# Side-chain swaps in a minibinder against a Micrococcales antitoxin

The target is an antitoxin Xre/MbcA/ParS-like toxin-binding domain-containing protein from Micrococcales: MDSTTFVQVMQEIGTAGLSQTEVARAVGASPRTVQTWAAGSNQPRGVRAQRLLDVRLMVQKLGDIYTAEGIRIWLHSRNEHLGLTRPIDRLSQGDVDEVLREVESLHGGW

The starting binder has 66 residues: MELTAESIRQILAEAGYPDAVVLDKEDFYLVRIDPETGPALHVPEAKPELTPEQKIRAAKALLGLQ

The target's site combines helical residues, including Ile65, Ile73, Trp74, Glu102 and Leu106, with loop residues such as Tyr66, Ser77 through His81, and Trp110. All structures and binding outcomes here are computed, not measured. Each design is made from and compared with the reference, the best binder so far.

## Design 1

Binder Gln54, in helix 2, rests against target Trp110. What does Q54R do to target engagement?

Prediction: Probably little, and the reference stays. Arginine keeps the Trp110 contact, suggesting that either long side chain can serve, although binder Leu50 and Arg57 lose their respective contacts with target Trp110 and Gly108.

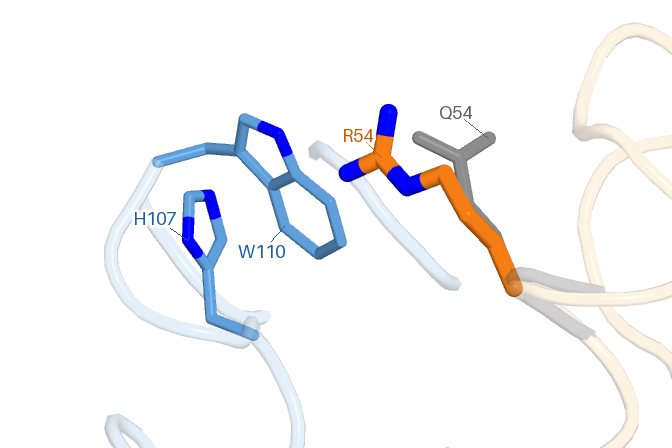
Q54R is shown with the old side chain in gray, the new one in orange, and target His107 and Trp110 in blue. Throughout, dashed lines are the polar contacts of just the one model drawn; the text counts only contacts that most of the models share.

## Design 2

Binder Gly64, in a loop, grazes target Glu80 and His81. If you try G64A, what outcome would you anticipate?

Prediction: A steep decline in expected binding. No reliable pose emerges. The loop may need a backbone shape that glycine adopts more easily than alanine.

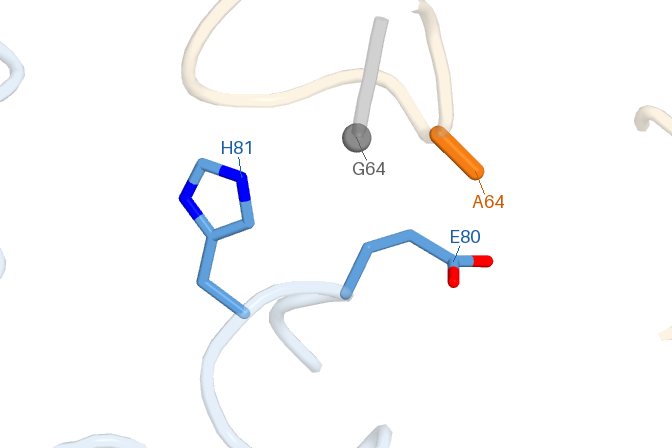
G64A is overlaid on the reference pose beside target Glu80 and His81.

## Design 3

Binder loop residue Leu50 lies against target Ile65 and Trp110. How does L50Y affect recognition?

Prediction: Modelled recognition suffers badly. The binder cannot be placed with confidence; perhaps tyrosine's larger ring and polar hydroxyl fit this hydrophobic patch poorly.

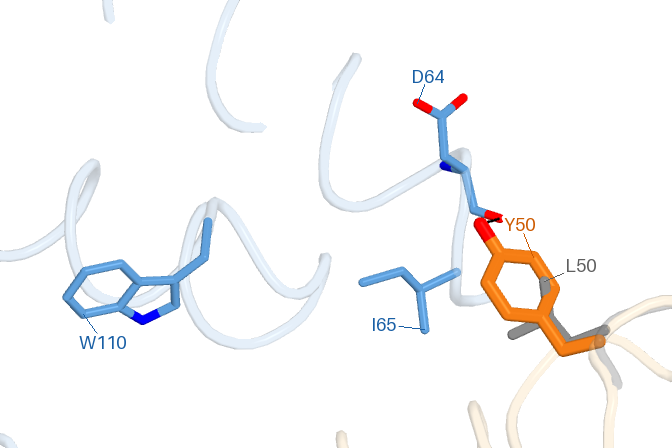
L50Y appears with target Asp64, Ile65 and Trp110.

## Design 4

Binder Leu41, in strand 3, contacts target Arg78, while binder loop residue Ala46 brushes target Ile65 and Tyr66. What follows for engagement from L41Y with A46V?

Prediction: Probably weaker engagement. Tyrosine trades Arg78 for packing and a hydrogen bond with target Glu80, and valine settles against Ile65 and Tyr66. Losing Arg78 may outweigh these gains, but neither swap is tested alone.

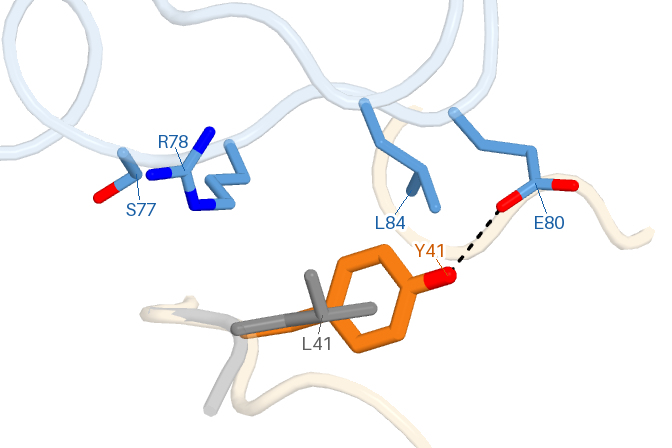
L41Y is drawn among target Ser77, Arg78, Glu80 and Leu84.

## Design 5

Binder Ala46 only skims target Ile65 and Tyr66. What would you expect from A46P?

Prediction: An improvement in computed binding, making this the reference. Proline sits against Tyr66, and its ring may also steady the loop. Elsewhere, binder Pro39 reaches target Arg78, while binder His42 stops packing against target Ser77.

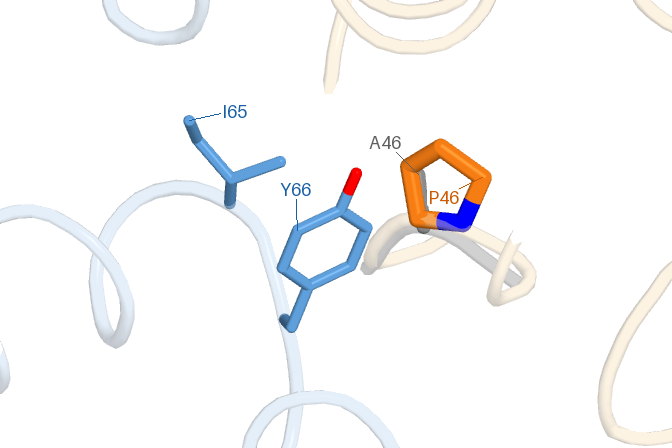
A46P is shown beside target Ile65 and Tyr66.

## Design 6

Binder Leu41 leans on target Arg78. Can you help me understand how L41Q affects recognition?

Prediction: Recognition is expected to suffer. Glutamine makes only glancing contact with target Arg78, Asn79 and Glu80, and a backbone hydrogen bond between binder Leu62 and target Glu80 disappears. A polar amide probably suits arginine's hydrocarbon stem less well than leucine does.

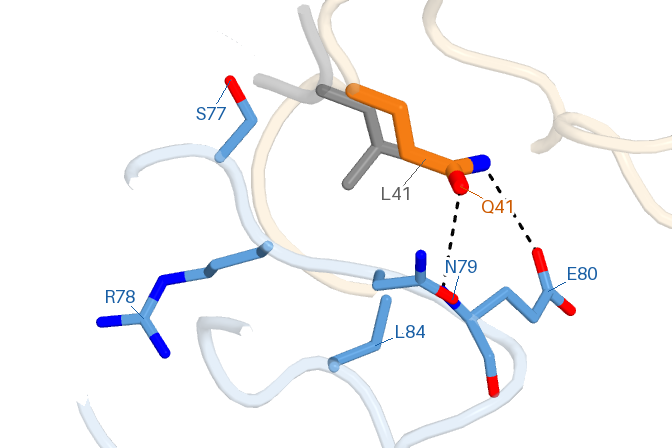
L41Q appears with target Ser77 through Glu80 and Leu84.

## Design 7

Binder Pro44, in strand 3, nestles among target Tyr66, Gly70, Ile73 and Trp74; binder Arg57, in helix 2, meets target Gly108. How do P44D and R57N together change engagement?

Prediction: Probably much weaker engagement, with no dependable pose. Putting a charge into a hydrophobic pocket is the likelier cause, though R57N may contribute.

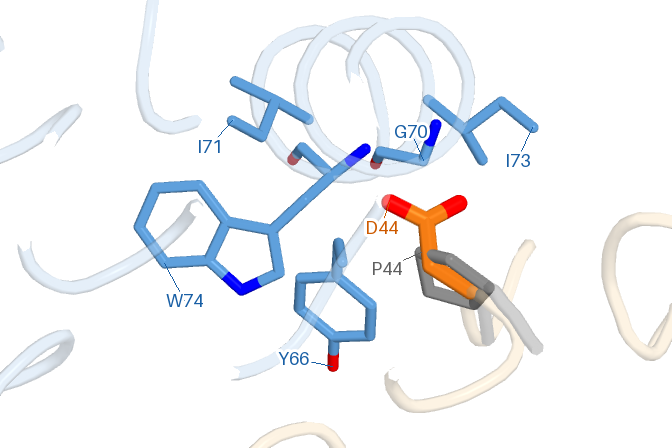
P44D is overlaid on the reference pose among target Tyr66, Gly70, Ile71, Ile73 and Trp74.

## Design 8

Binder Leu41 lies along target Arg78. If you try L41A, what happens to binding?

Prediction: A large computed decline. Alanine, apparently too short, makes no lasting target contact. Binder Ile33 and Arg57 also part from target Glu80 and Gly108 respectively, and binder Ala61 loses its backbone hydrogen bond to target His81.

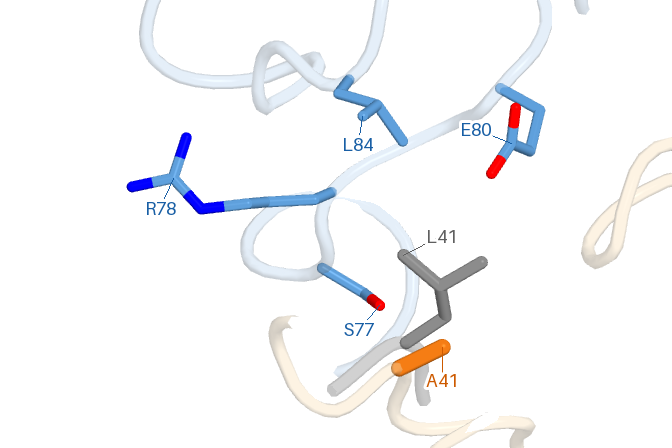
L41A is shown near target Ser77, Arg78, Glu80 and Leu84.

## Design 9

Binder loop residue Glu45 hardly reaches target Tyr66. What does E45M mean for recognition?

Prediction: Modelled recognition falls sharply, and the binder's placement becomes uncertain. The glutamate's faint contact does not explain so large an effect.

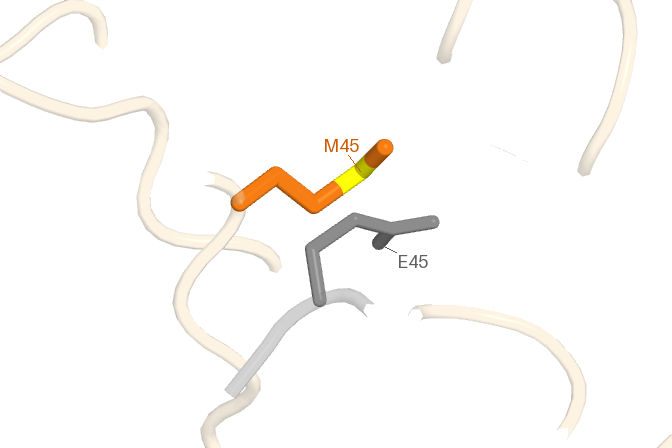
E45M is shown with no target residue near enough to draw.

## Design 10

Binder Ala61, in helix 2, touches target Leu106 and hydrogen-bonds through its backbone to target His81. What is the consequence of A61H for engagement?

Prediction: Probably stronger engagement, and this becomes the reference. Histidine keeps both interactions, adds packing against target His81 and Ser105, and hydrogen-bonds to target Glu102. Its polar ring seems to fill a partly polar space that alanine leaves open. Binder His42 regains its packing against target Ser77, while binder Ile33, Pro39 and Arg57 shed contacts.

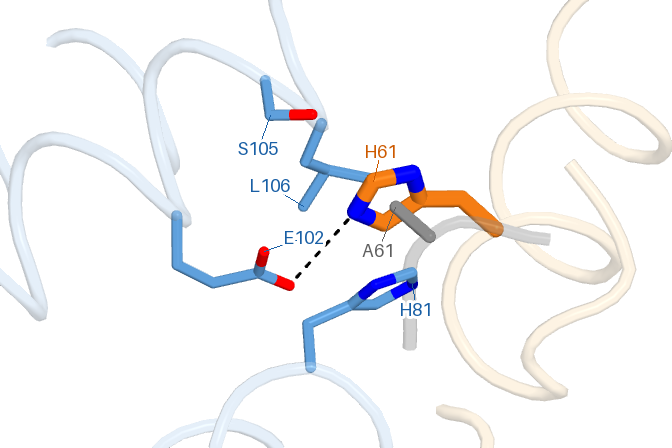
A61H is drawn among target His81, Glu102, Ser105 and Leu106.

## Design 11

Binder loop residues Ile33 and Glu45 lightly brush target Glu80 and Tyr66 respectively. What would you anticipate from I33K with E45K?

Prediction: Better expected binding, so both swaps enter the reference. Binder Lys33 forms a salt bridge with Glu80, while Lys45 still only brushes Tyr66. Binder His61 gains packing against target Glu102, and binder His42 loses it against target Ser77. The salt bridge is a plausible cause, but the swaps' contributions cannot be separated.

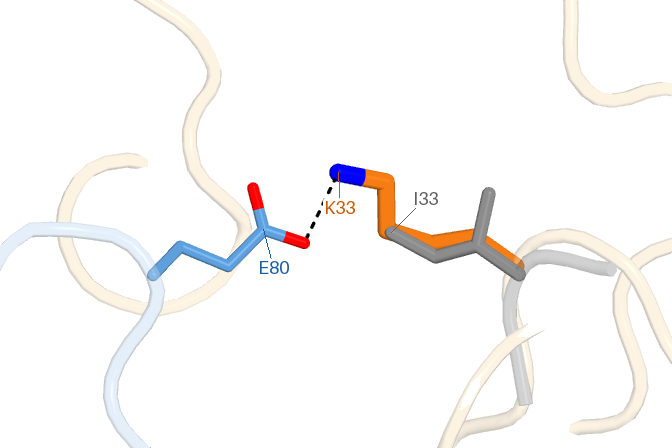
I33K appears beside target Glu80.

## Design 12

Binder Phe28, in strand 2, rests on target Ile73, and binder Arg57 now meets target Gly109. How does recognition respond to F28M with R57S?

Prediction: Computed recognition looks essentially the same, and neither swap is kept. Methionine preserves the hydrophobic contact with Ile73, serine has no stable partner, and binder His42 again lies against target Ser77. The arginine's contact may matter little.

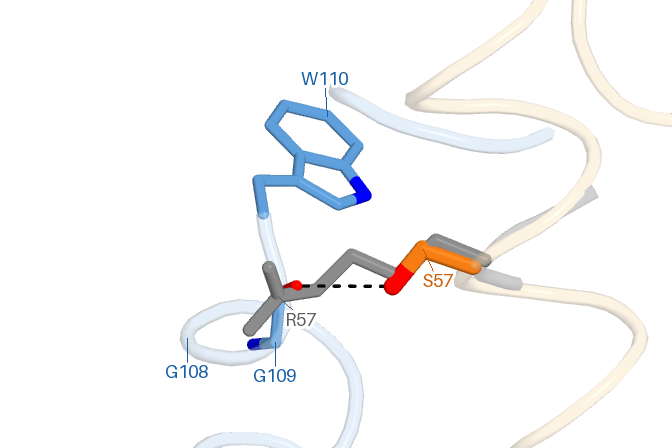
R57S is shown with target Gly108, Gly109 and Trp110.

## Design 13

Binder Pro44 occupies the pocket of target Tyr66, Gly70, Ile73 and Trp74; binder Leu62, in helix 2, presses against target Trp74 and Leu106. What do P44F and L62V do to engagement?

Prediction: Probably far weaker engagement. Phenylalanine exchanges Gly70 for target Ser77, while valine leaves both of leucine's partners and merely grazes target Tyr66 and Glu80. Binder Asp27 and Phe28 lose target Glu69 and Ile73 respectively. Excess bulk at 44, lost reach at 62, or both could be responsible.

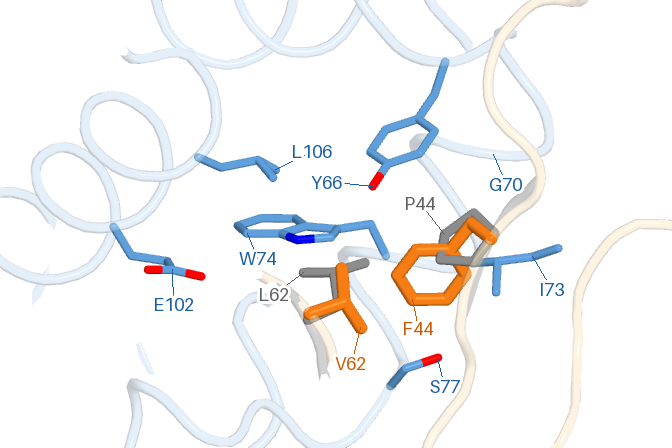
P44F and L62V appear with target Tyr66, Gly70, Ile73, Trp74, Ser77, Glu102 and Leu106.

## Design 14

Binder loop residue Lys47 hydrogen-bonds to the backbone of target Gly63, pairs backbones with Ile65, and lies along Ile65, Tyr66 and Thr67. Binder Leu50 contacts target Ile65 and Trp110. If you try K47Q with L50F, what would you expect?

Prediction: A decline in modelled binding. Glutamine keeps the hydrogen bonds and adds one to Tyr66's backbone, but loses Thr67. Phenylalanine adds target Asp64 to leucine's partners, and binder Ala58 reaches Trp110. These gains do not explain the result; lost positive charge or added aromatic bulk might.

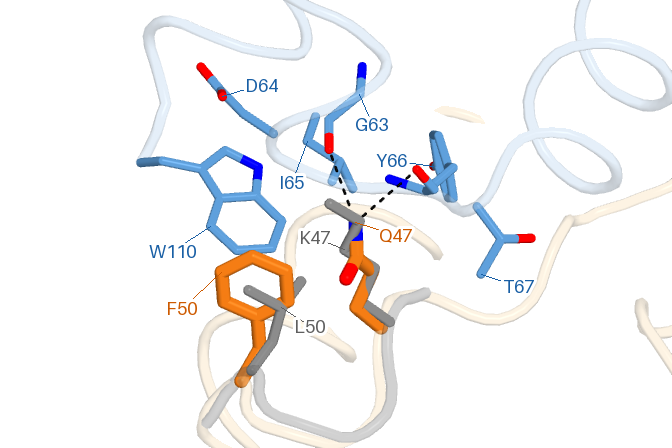
K47Q and L50F are drawn with target Gly63 through Thr67 and Trp110.

## Design 15

Binder Lys33 forms a salt bridge with target Glu80, and binder Lys47 contacts target Gly63 and Ile65 through Thr67. How do K33Y and K47S affect recognition?

Prediction: Recognition is expected to worsen. Tyrosine gives up the salt bridge and scarcely meets Glu80. Serine hydrogen-bonds to the backbones of Ile65 and Thr67 but lacks lysine's packing and its bond to Gly63. Either swap could account for the drop, which comes despite binder Pro39 regaining target Arg78.

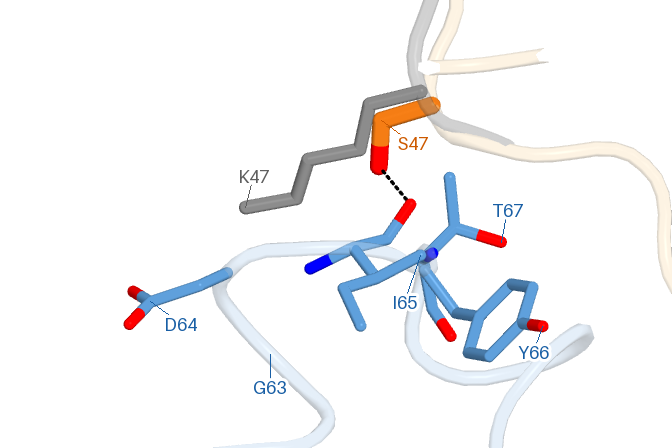
K47S is shown alongside target Gly63 through Thr67.

## Design 16

Binder Thr4, in a loop, and Glu14, in helix 1, make no persistent target contact. What follows for engagement from T4S with E14D?

Prediction: Probably no change, so the reference stands. Neither new residue engages the target, and such conservative swaps presumably leave the fold intact.

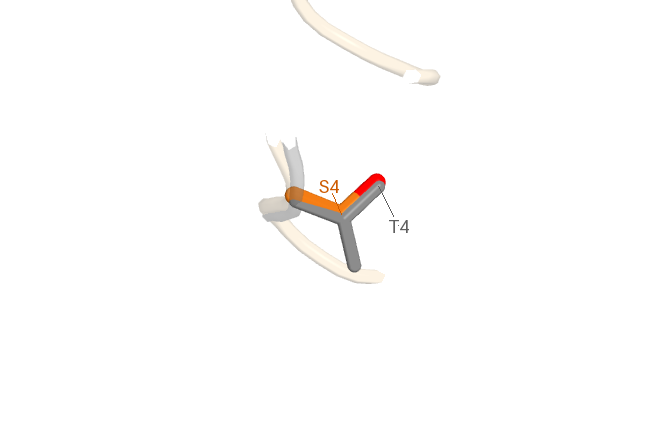
T4S is shown with no target residue close enough to include.

## Which design ranks highest?

The best is Design 11, which carries I33K, E45K, A46P and A61H. It has a confidently modelled interface and is predicted to bind far better than the start.

Its sequence is: MELTAESIRQILAEAGYPDAVVLDKEDFYLVRKDPETGPALHVPKPKPELTPEQKIRAAKHLLGLQ

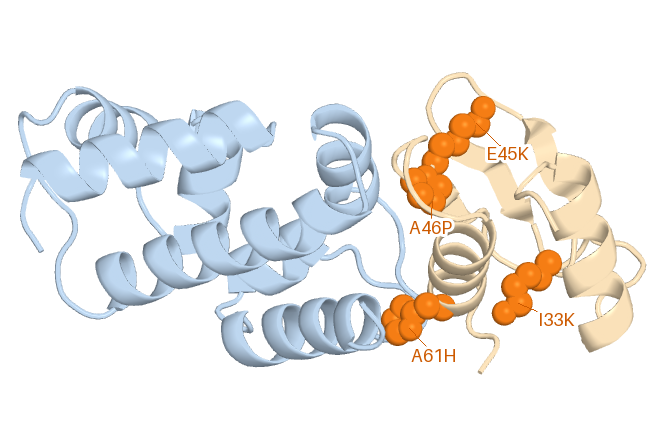
The whole final complex shows the target in pale blue, the binder in pale orange, and side chains that differ from the start as orange spheres.

## What does this target want from a binder?

The predictions favor hydrophobic side chains of closely matched size. Binder Pro44 fits among target Tyr66, Gly70, Ile73 and Trp74, with binder Pro46 against Tyr66. Leucine is favored at binder position 41 against target Arg78, at 50 against Ile65 and Trp110, and at 62 against Trp74 and Leu106.

Around this core, they favor polar side chains with reach: binder His61 toward target His81 and Glu102, binder Lys33 opposite target Glu80, and binder Lys47 along the target backbone near Ile65. The evidence for positions 33, 44, 47 and 62 comes only from paired swaps. Binder positions 4, 14, 28, 54 and 57 appear to tolerate the swaps tried.

The predictions argue against alanine or glutamine at binder position 41, aromatic rings at 50, and probably negative charge or bulk at 44. They also disfavor G64A and E45M, so even residues with little target contact need care.